# Designing a minibinder against a DUF3108 domain-containing protein

This site on a DUF3108 domain-containing protein from Bacteroidota mixes greasy loop residues and backbone hydrogen-bonding groups with charged side chains. A binder has to cover the nonpolar surface without leaving polar groups buried and unpaired. Nothing here has been assayed: all structures and effects on binding are model predictions.

Target sequence: MRKLSLFLLFSSGLLFANAQLVEVETGGWTTIGKINRLGTTIAKMEYKTNGADTVYSLLMKDFTKQQEPNYFSISFSGTGNSFARFYTLFKSFFISENKSKNYMKTFRLGEYVINLQHTALIGAKAVRLSTRESYINLSEKDIDRIFGYR

Starting binder, 86 residues: QSPYQAYLQLKASELMSEIKQYYFAIKAFVKEHGKMSKEDRQLLQSIFHYAGDDVDDDADEDDVKQLKKAAKVAKQLLEKLIKENQ

Each variant is built on and compared with the parent sequence, the best design so far. Target residues are labelled as such, and all others belong to the binder.

## 1. Positions 41 and 51

Leucine goes in place of Arg41, which lies against target Gln66 from helix 2, and arginine in place of Ala51, a loop residue touching target Leu38. Relative to the parent sequence, the pair seems to strongly disfavor formation of the modelled complex. No reliable pose emerges, so new contacts cannot be read. A long cation may fit poorly where alanine sat, though either mutation could be responsible.

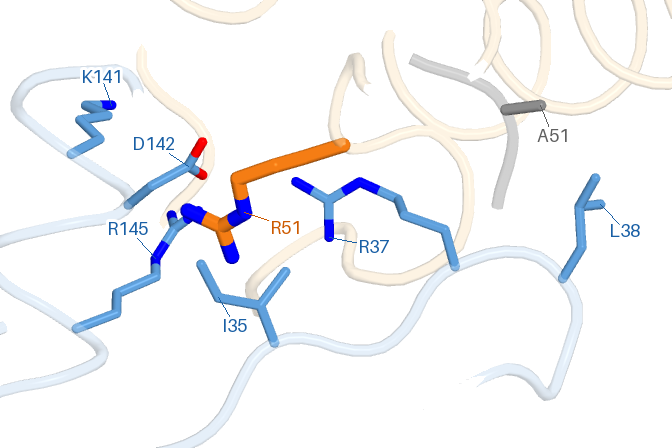
Arginine in place of Ala51, laid onto the earlier design's pose near target Arg37, Leu38 and Asp142, with the old side chain gray, the new one orange and target residues blue. These views use one predicted model apiece and draw its polar contacts as dashes; the description keeps to bonds found in a majority of the models.

## 2. Position 4

This variant has leucine in place of Tyr4, a helix 1 residue with no lasting target contact. Our model estimates that binding is essentially unchanged, and the parent sequence stays. Leucine also stays clear of the target, which probably explains the indifference.

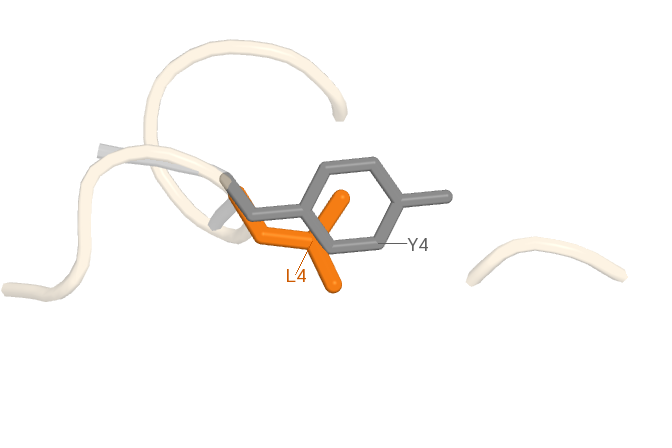
Leucine in place of Tyr4, with the old binder laid onto the new pose and no target residue near enough to draw.

## 3. Positions 58 and 69

Asparagine goes in place of Asp58, which forms a salt bridge with target Arg150, and leucine in place of Lys69, which rests on target Ile122. Should the binder carry both, its affinity is expected to hold steady, so neither is kept. Asn58 loses the bridge, while Leu69 still meets target Ile122. The bridge appears dispensable, and position 69 may mainly supply hydrocarbon surface.

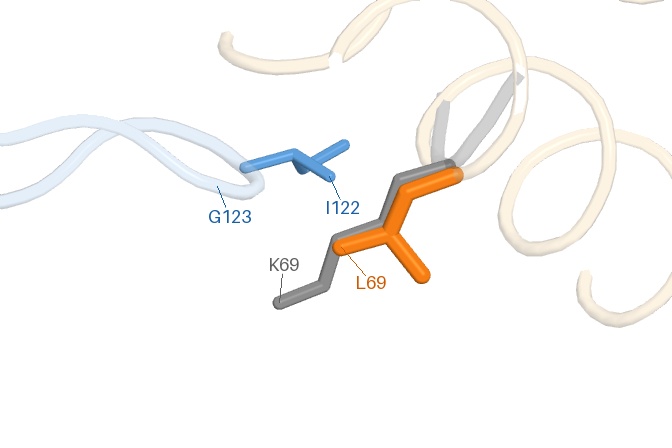
Leucine in place of Lys69, beside target Ile122 and Gly123.

## 4. Positions 50, 51, 60 and 69

The mutations are methionine in place of Tyr50, leucine in place of Ala51, glutamine in place of Asp60 and asparagine in place of Lys69. Tyr50 covers target Leu121 and Ile122 and hydrogen-bonds to the latter's backbone. Ala51 touches target Leu38, Lys69 touches target Ile122, and Asp60 has no regular partner.

With these mutations, the binder is predicted to grip the target far worse. Met50 only grazes target Ile122, whereas Leu51 and Asn69 keep their neighbors. Losing tyrosine's ring and hydrogen bond is a plausible cause, as is extra bulk at 51.

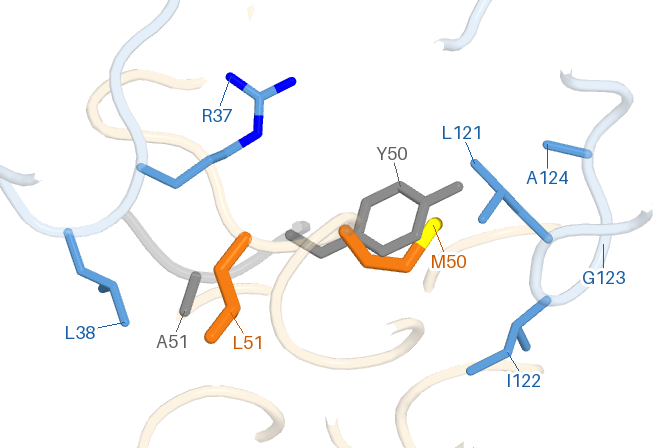
Methionine in place of Tyr50 and leucine in place of Ala51, near target Arg37, Leu38, Leu121 and Ile122.

## 5. Positions 50 and 52

Arginine goes in place of Tyr50, which spans target Leu121 and Ile122, and alanine in place of Gly52, which brushes target Arg37. Relative to the parent sequence, this seems to disfavor the predicted complex. Arg50 still hydrogen-bonds to target Ile122 but no longer covers target Leu121, and Ala52 adds little contact. Arginine may be a poor substitute for the ring, or the loop may need glycine's flexibility.

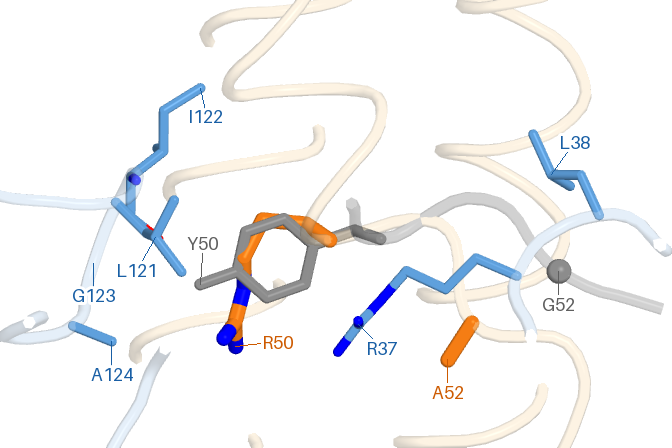
Arginine in place of Tyr50 and alanine in place of Gly52, near target Arg37, Leu121 and Ile122.

## 6. Positions 60 and 63

Here glutamate stands in place of the unpartnered Asp60, and asparagine in place of Asp63, which pairs with target Lys141. Our model estimates little change in binding, and the parent sequence is retained. Glu60 finds no partner and Asn63 loses the salt bridge. Such ion pairs often contribute little when water competes for them.

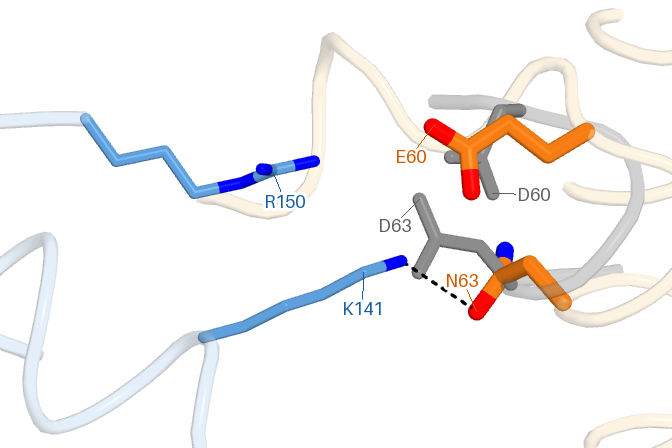
Asparagine in place of Asp63 and glutamate in place of Asp60, with target Lys141 and Arg150.

## 7. Positions 48, 58, 60 and 69

This variant has leucine in place of Phe48, glutamate in place of both Asp58 and Asp60, and arginine in place of Lys69. Phe48 nestles among target Arg37, Leu38 and Ile42. Asp58 pairs with target Arg150, Lys69 meets target Ile122, and Asp60 is free.

Should the binder carry all four, its predicted affinity stays about level, and none is adopted. Leu48 and Arg69 preserve the old contacts, while neither glutamate engages the target. A nonaromatic hydrophobe apparently can serve at 48.

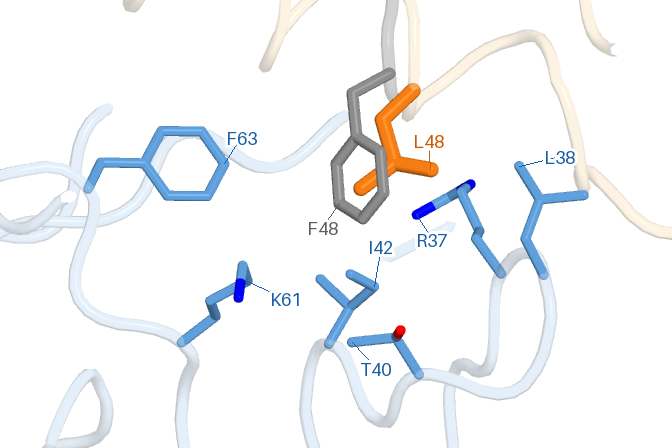
Leucine in place of Phe48, among target Arg37, Leu38, Ile42 and Phe63.

## 8. Position 49

Phenylalanine goes in place of His49, which touches target Leu121 and hydrogen-bonds through its backbone to target Arg37. With this mutation, the modelled binder grips the target worse. Phe49 keeps both contacts and also leans on target Arg37. However, His49 bonds to target Asp142 in several other variants, so a ring without polar atoms may suit this spot less well.

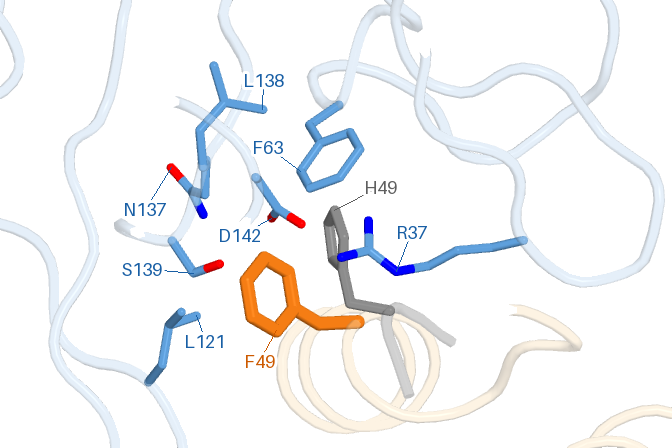
Phenylalanine in place of His49, near target Arg37, Leu121, Ser139 and Asp142.

## 9. Positions 46 and 50

Tyrosine goes in place of Ser46, and phenylalanine in place of Tyr50. Both original residues touch target Ile122 and hydrogen-bond to its backbone, and Tyr50 also covers target Leu121. Relative to the parent sequence, the pair is predicted to disfavor complex formation.

Tyr46 keeps its position's hydrogen bond, but Phe50 shifts to target Ala124, and Ala70 and Val73 lose touch with target Ile122. The bulk at 46 or the missing hydroxyl at 50 may unsettle the fit around this loop.

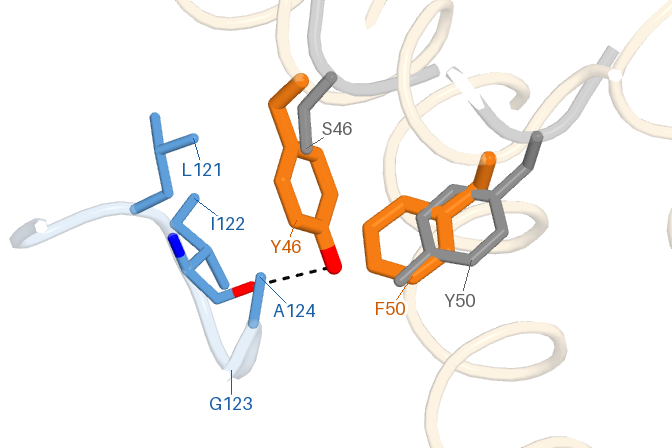
Tyrosine in place of Ser46 and phenylalanine in place of Tyr50, by target Leu121, Ile122 and Ala124.

## 10. Position 51

The sole mutation is tyrosine in place of Ala51, next to target Leu38. Our model estimates that it sharply diminishes binding. Tyr51 keeps that contact and adds a backbone hydrogen bond, yet Arg41, Gln45 and Ser46 all lose interactions. A large side chain here probably shifts helix 2 out of its seat.

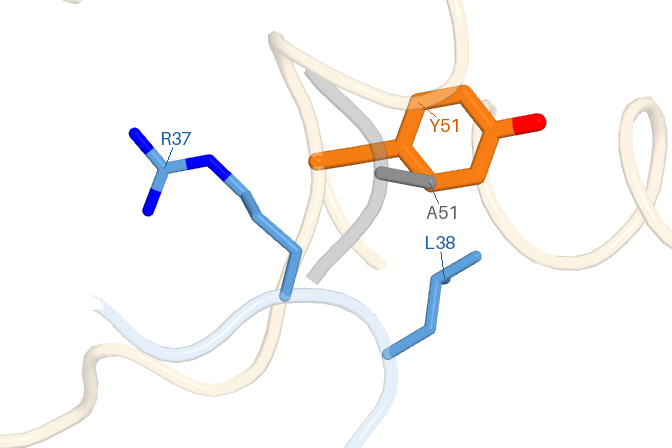
Tyrosine in place of Ala51, beside target Arg37 and Leu38.

## 11. Positions 24 and 46

Arginine goes in place of Phe24, which rests on target Leu38, and glutamine in place of Ser46, which touches and hydrogen-bonds to target Ile122. Should the binder carry both, its affinity is predicted to rise, and this becomes the parent sequence.

Arg24 hardly reaches target Leu38, while Gln46 retains serine's contacts. Ala51 and Asp53 gain backbone hydrogen bonds to target Leu38 and Asn36, respectively. Glutamine's reach may help, or removing the phenyl ring may let the binder's loop settle.

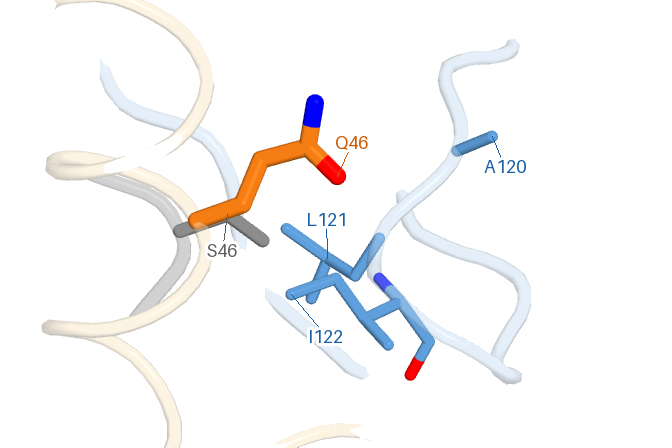
Glutamine in place of Ser46, beside target Ala120, Leu121 and Ile122.

## 12. Positions 13 and 70

Lysine goes in place of Ser13, which has no regular target contact, and histidine in place of Ala70, which faces target Ile122 from helix 3. With these mutations, the binder is expected to grip the target far worse. The model cannot place it reliably. Crowding by the histidine ring is plausible, though Lys13 cannot be cleared.

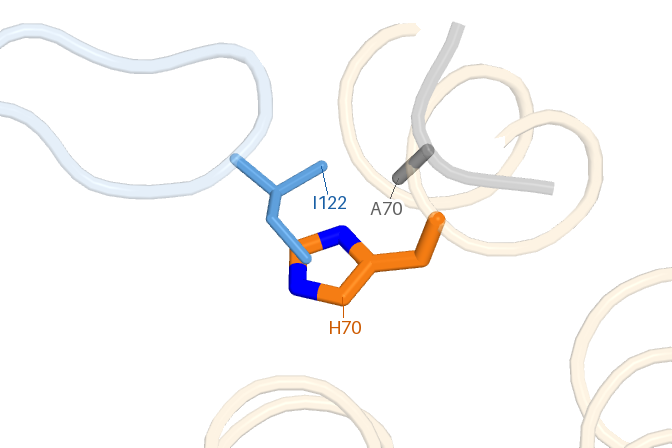
Histidine in place of Ala70, next to target Ile122.

## 13. Position 54

This variant has glutamate in place of Asp54, a loop residue that grazes target Arg145. Relative to the parent sequence, it seems to favor the predicted complex, and it is carried forward. Glu54 itself holds no lasting contact. Tyr50 and binder Gln66 now bond to the backbone of target Leu121, but other hydrogen bonds disappear, so the contacts do not clearly explain the gain.

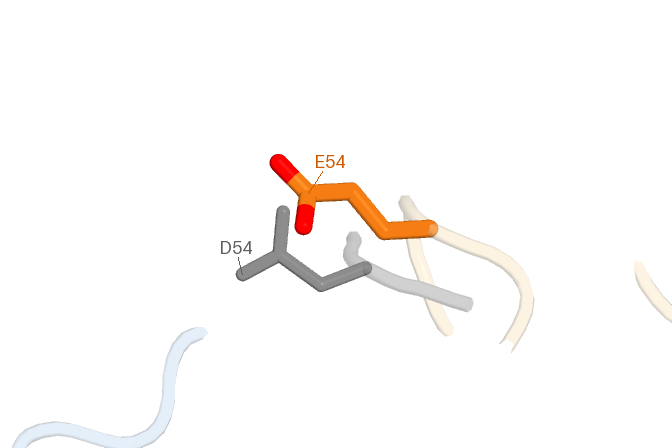
Glutamate in place of Asp54, with no target residue near enough to draw.

## 14. Position 48

Tyrosine goes in place of Phe48, now surrounded by target Arg37, Leu38, Ile42, Lys61 and Phe63. Our model estimates that this diminishes binding, so it is not kept. Tyr48 holds these neighbors except target Lys61, and its hydroxyl makes no hydrogen bond. Burying an unpaired polar group may be the cost.

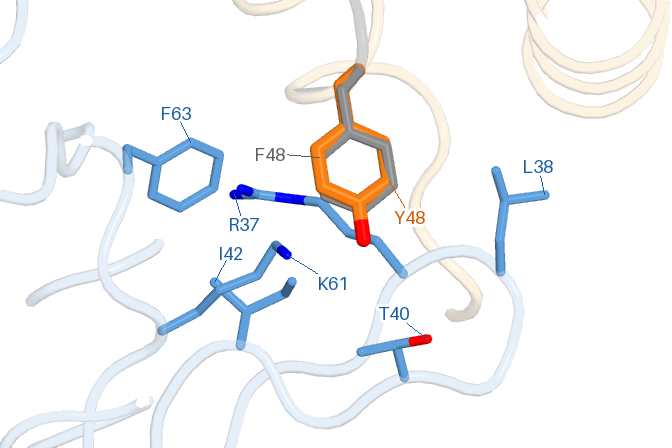
Tyrosine in place of Phe48, among target Arg37, Leu38, Ile42, Lys61 and Phe63.

## 15. Positions 24 and 46

Glutamine goes in place of Arg24, which skims target Leu38, and asparagine in place of Gln46, which covers target Leu121 and Ile122 and bonds to the latter's backbone. Should the binder carry both, its predicted affinity falls steeply.

Gln24 makes no lasting contact, and Asn46 loses both target Leu121 and the hydrogen bond. The shorter amide may be badly placed, although serine managed that bond and the mutation at 24 may contribute.

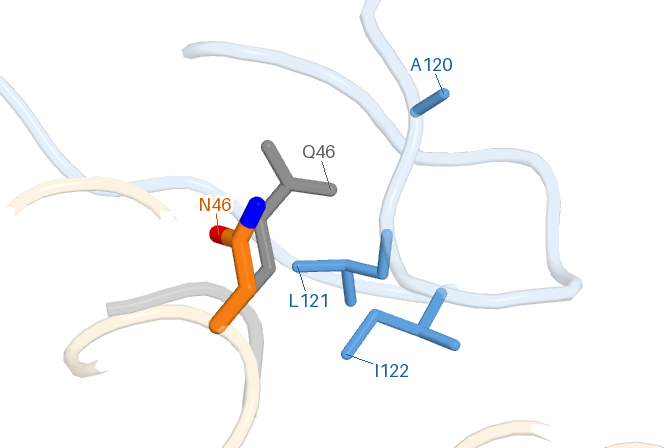
Asparagine in place of Gln46, beside target Ala120, Leu121 and Ile122.

## 16. Positions 16, 48, 60 and 70

Threonine goes in place of both Met16 and Asp60, neither of which engages the target. Tyrosine goes in place of Phe48, in the pocket by target Arg37 and Phe63, and valine in place of Ala70, now only grazing target Ile122. With these mutations, the binder is predicted to grip the target better, and all four enter the parent sequence.

Val70 sits against target Ile122, and the threonines make no lasting contact. Unlike in variant 14, Tyr48 hydrogen-bonds to the backbone of target Arg37. A satisfied hydroxyl and snugger packing could both help, but no single mutation can be credited.

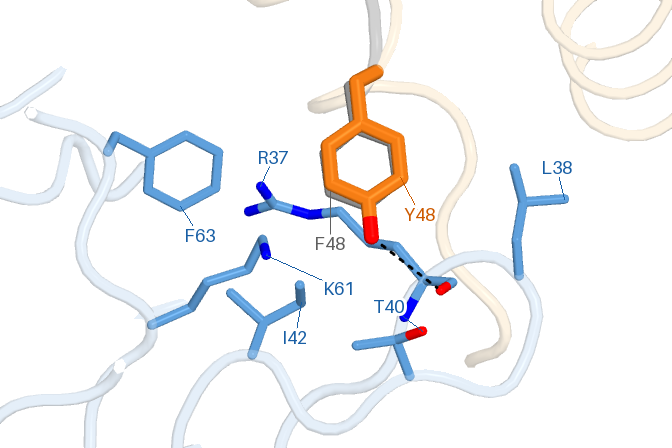
Tyrosine in place of Phe48, with target Arg37, Leu38, Ile42 and Phe63.

## 17. Positions 41, 43, 46 and 48

Histidine goes in place of both Arg41 and Tyr48, methionine in place of Leu43, and isoleucine in place of Gln46. Arg41 hydrogen-bonds to target Gln66, Leu43 touches target Ile122, Gln46 bonds to that residue's backbone, and Tyr48 fills the pocket by target Arg37.

Relative to the parent sequence, the set seems to strongly disfavor the modelled complex. Met43 keeps its contact, but His41 and Ile46 lack the old hydrogen bonds. His48 still bonds to target Arg37 yet leaves target Leu38 and Phe63. Lost polar pairing and poorer pocket filling probably combine.

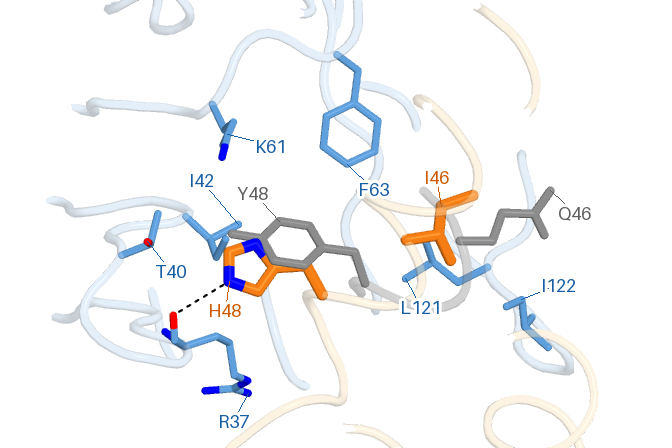
Histidine in place of Tyr48 and isoleucine in place of Gln46, near target Arg37, Ile42, Phe63, Leu121 and Ile122.

## 18. Positions 49, 50, 51 and 54

The mutations are tryptophan in place of His49, threonine in place of Tyr50, aspartate in place of Ala51 and glycine in place of Glu54. In the parent sequence, His49 contacts target Arg37, Leu121 and Ser139, and Tyr50 covers target Leu121 and Ile122. Ala51 meets target Leu38, and Glu54 reaches target Ile35, Asn36 and Arg145.

Our model estimates that binding is greatly diminished. Trp49 moves to target Phe63, Thr50 abandons its hydrophobic partners, and Gly54 is out of contact. Asp51 gains a salt bridge with target Arg37, which apparently cannot repay the lost packing.

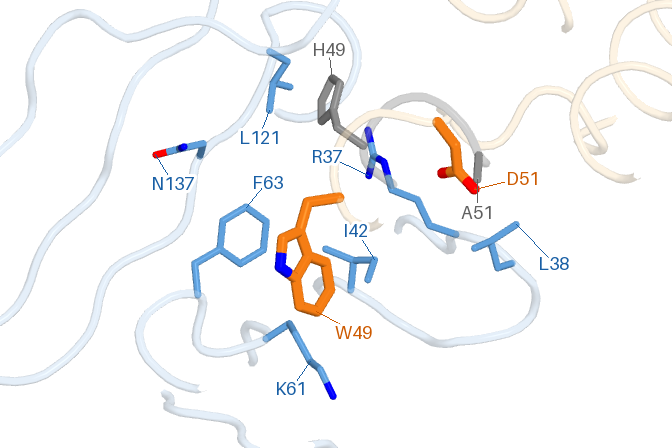
Tryptophan in place of His49 and aspartate in place of Ala51, near target Arg37, Leu38, Phe63 and Leu121.

## What the target wants from a binder

Variant 16 is the best design overall, with a confidently modelled interface and far better predicted binding than the start. It carries Thr16, Arg24, Gln46, Tyr48, Glu54, Thr60 and Val70.

Final sequence: QSPYQAYLQLKASELTSEIKQYYRAIKAFVKEHGKMSKEDRQLLQQIYHYAGDEVDDDATEDDVKQLKKVAKVAKQLLEKLIKENQ

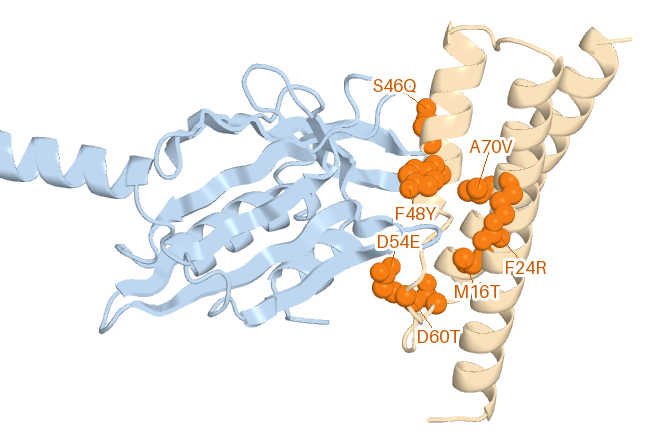
The final complex, with the target pale blue, the binder pale orange and side chains that differ from the start as orange spheres.

The predictions favor an interface carried by helix 2 and the following loop. Around target Leu121 and Ile122, they favor side chains that both cover hydrocarbon and bond to backbone, as Gln46 and Tyr50 do. Every variant lacking Tyr50 fares worse, although each has other mutations too. Leu43, Val70, Val73 and the hydrocarbon stem of Lys69 complete the cover of target Ile122.

Near target Arg37 and Leu38, the predictions favor polar histidine at 49, small alanine at 51 and a sizeable hydrophobe at 48, with tyrosine apparently suitable when its hydroxyl finds a partner. Glutamate is preferred to aspartate at 54, while the salt bridges from 58 and 63 look expendable. The predictions argue against bulk at 51 and a purely nonpolar ring at 49. Less certainly, they also argue against a ring at 70 and against trading packing for a new ion pair.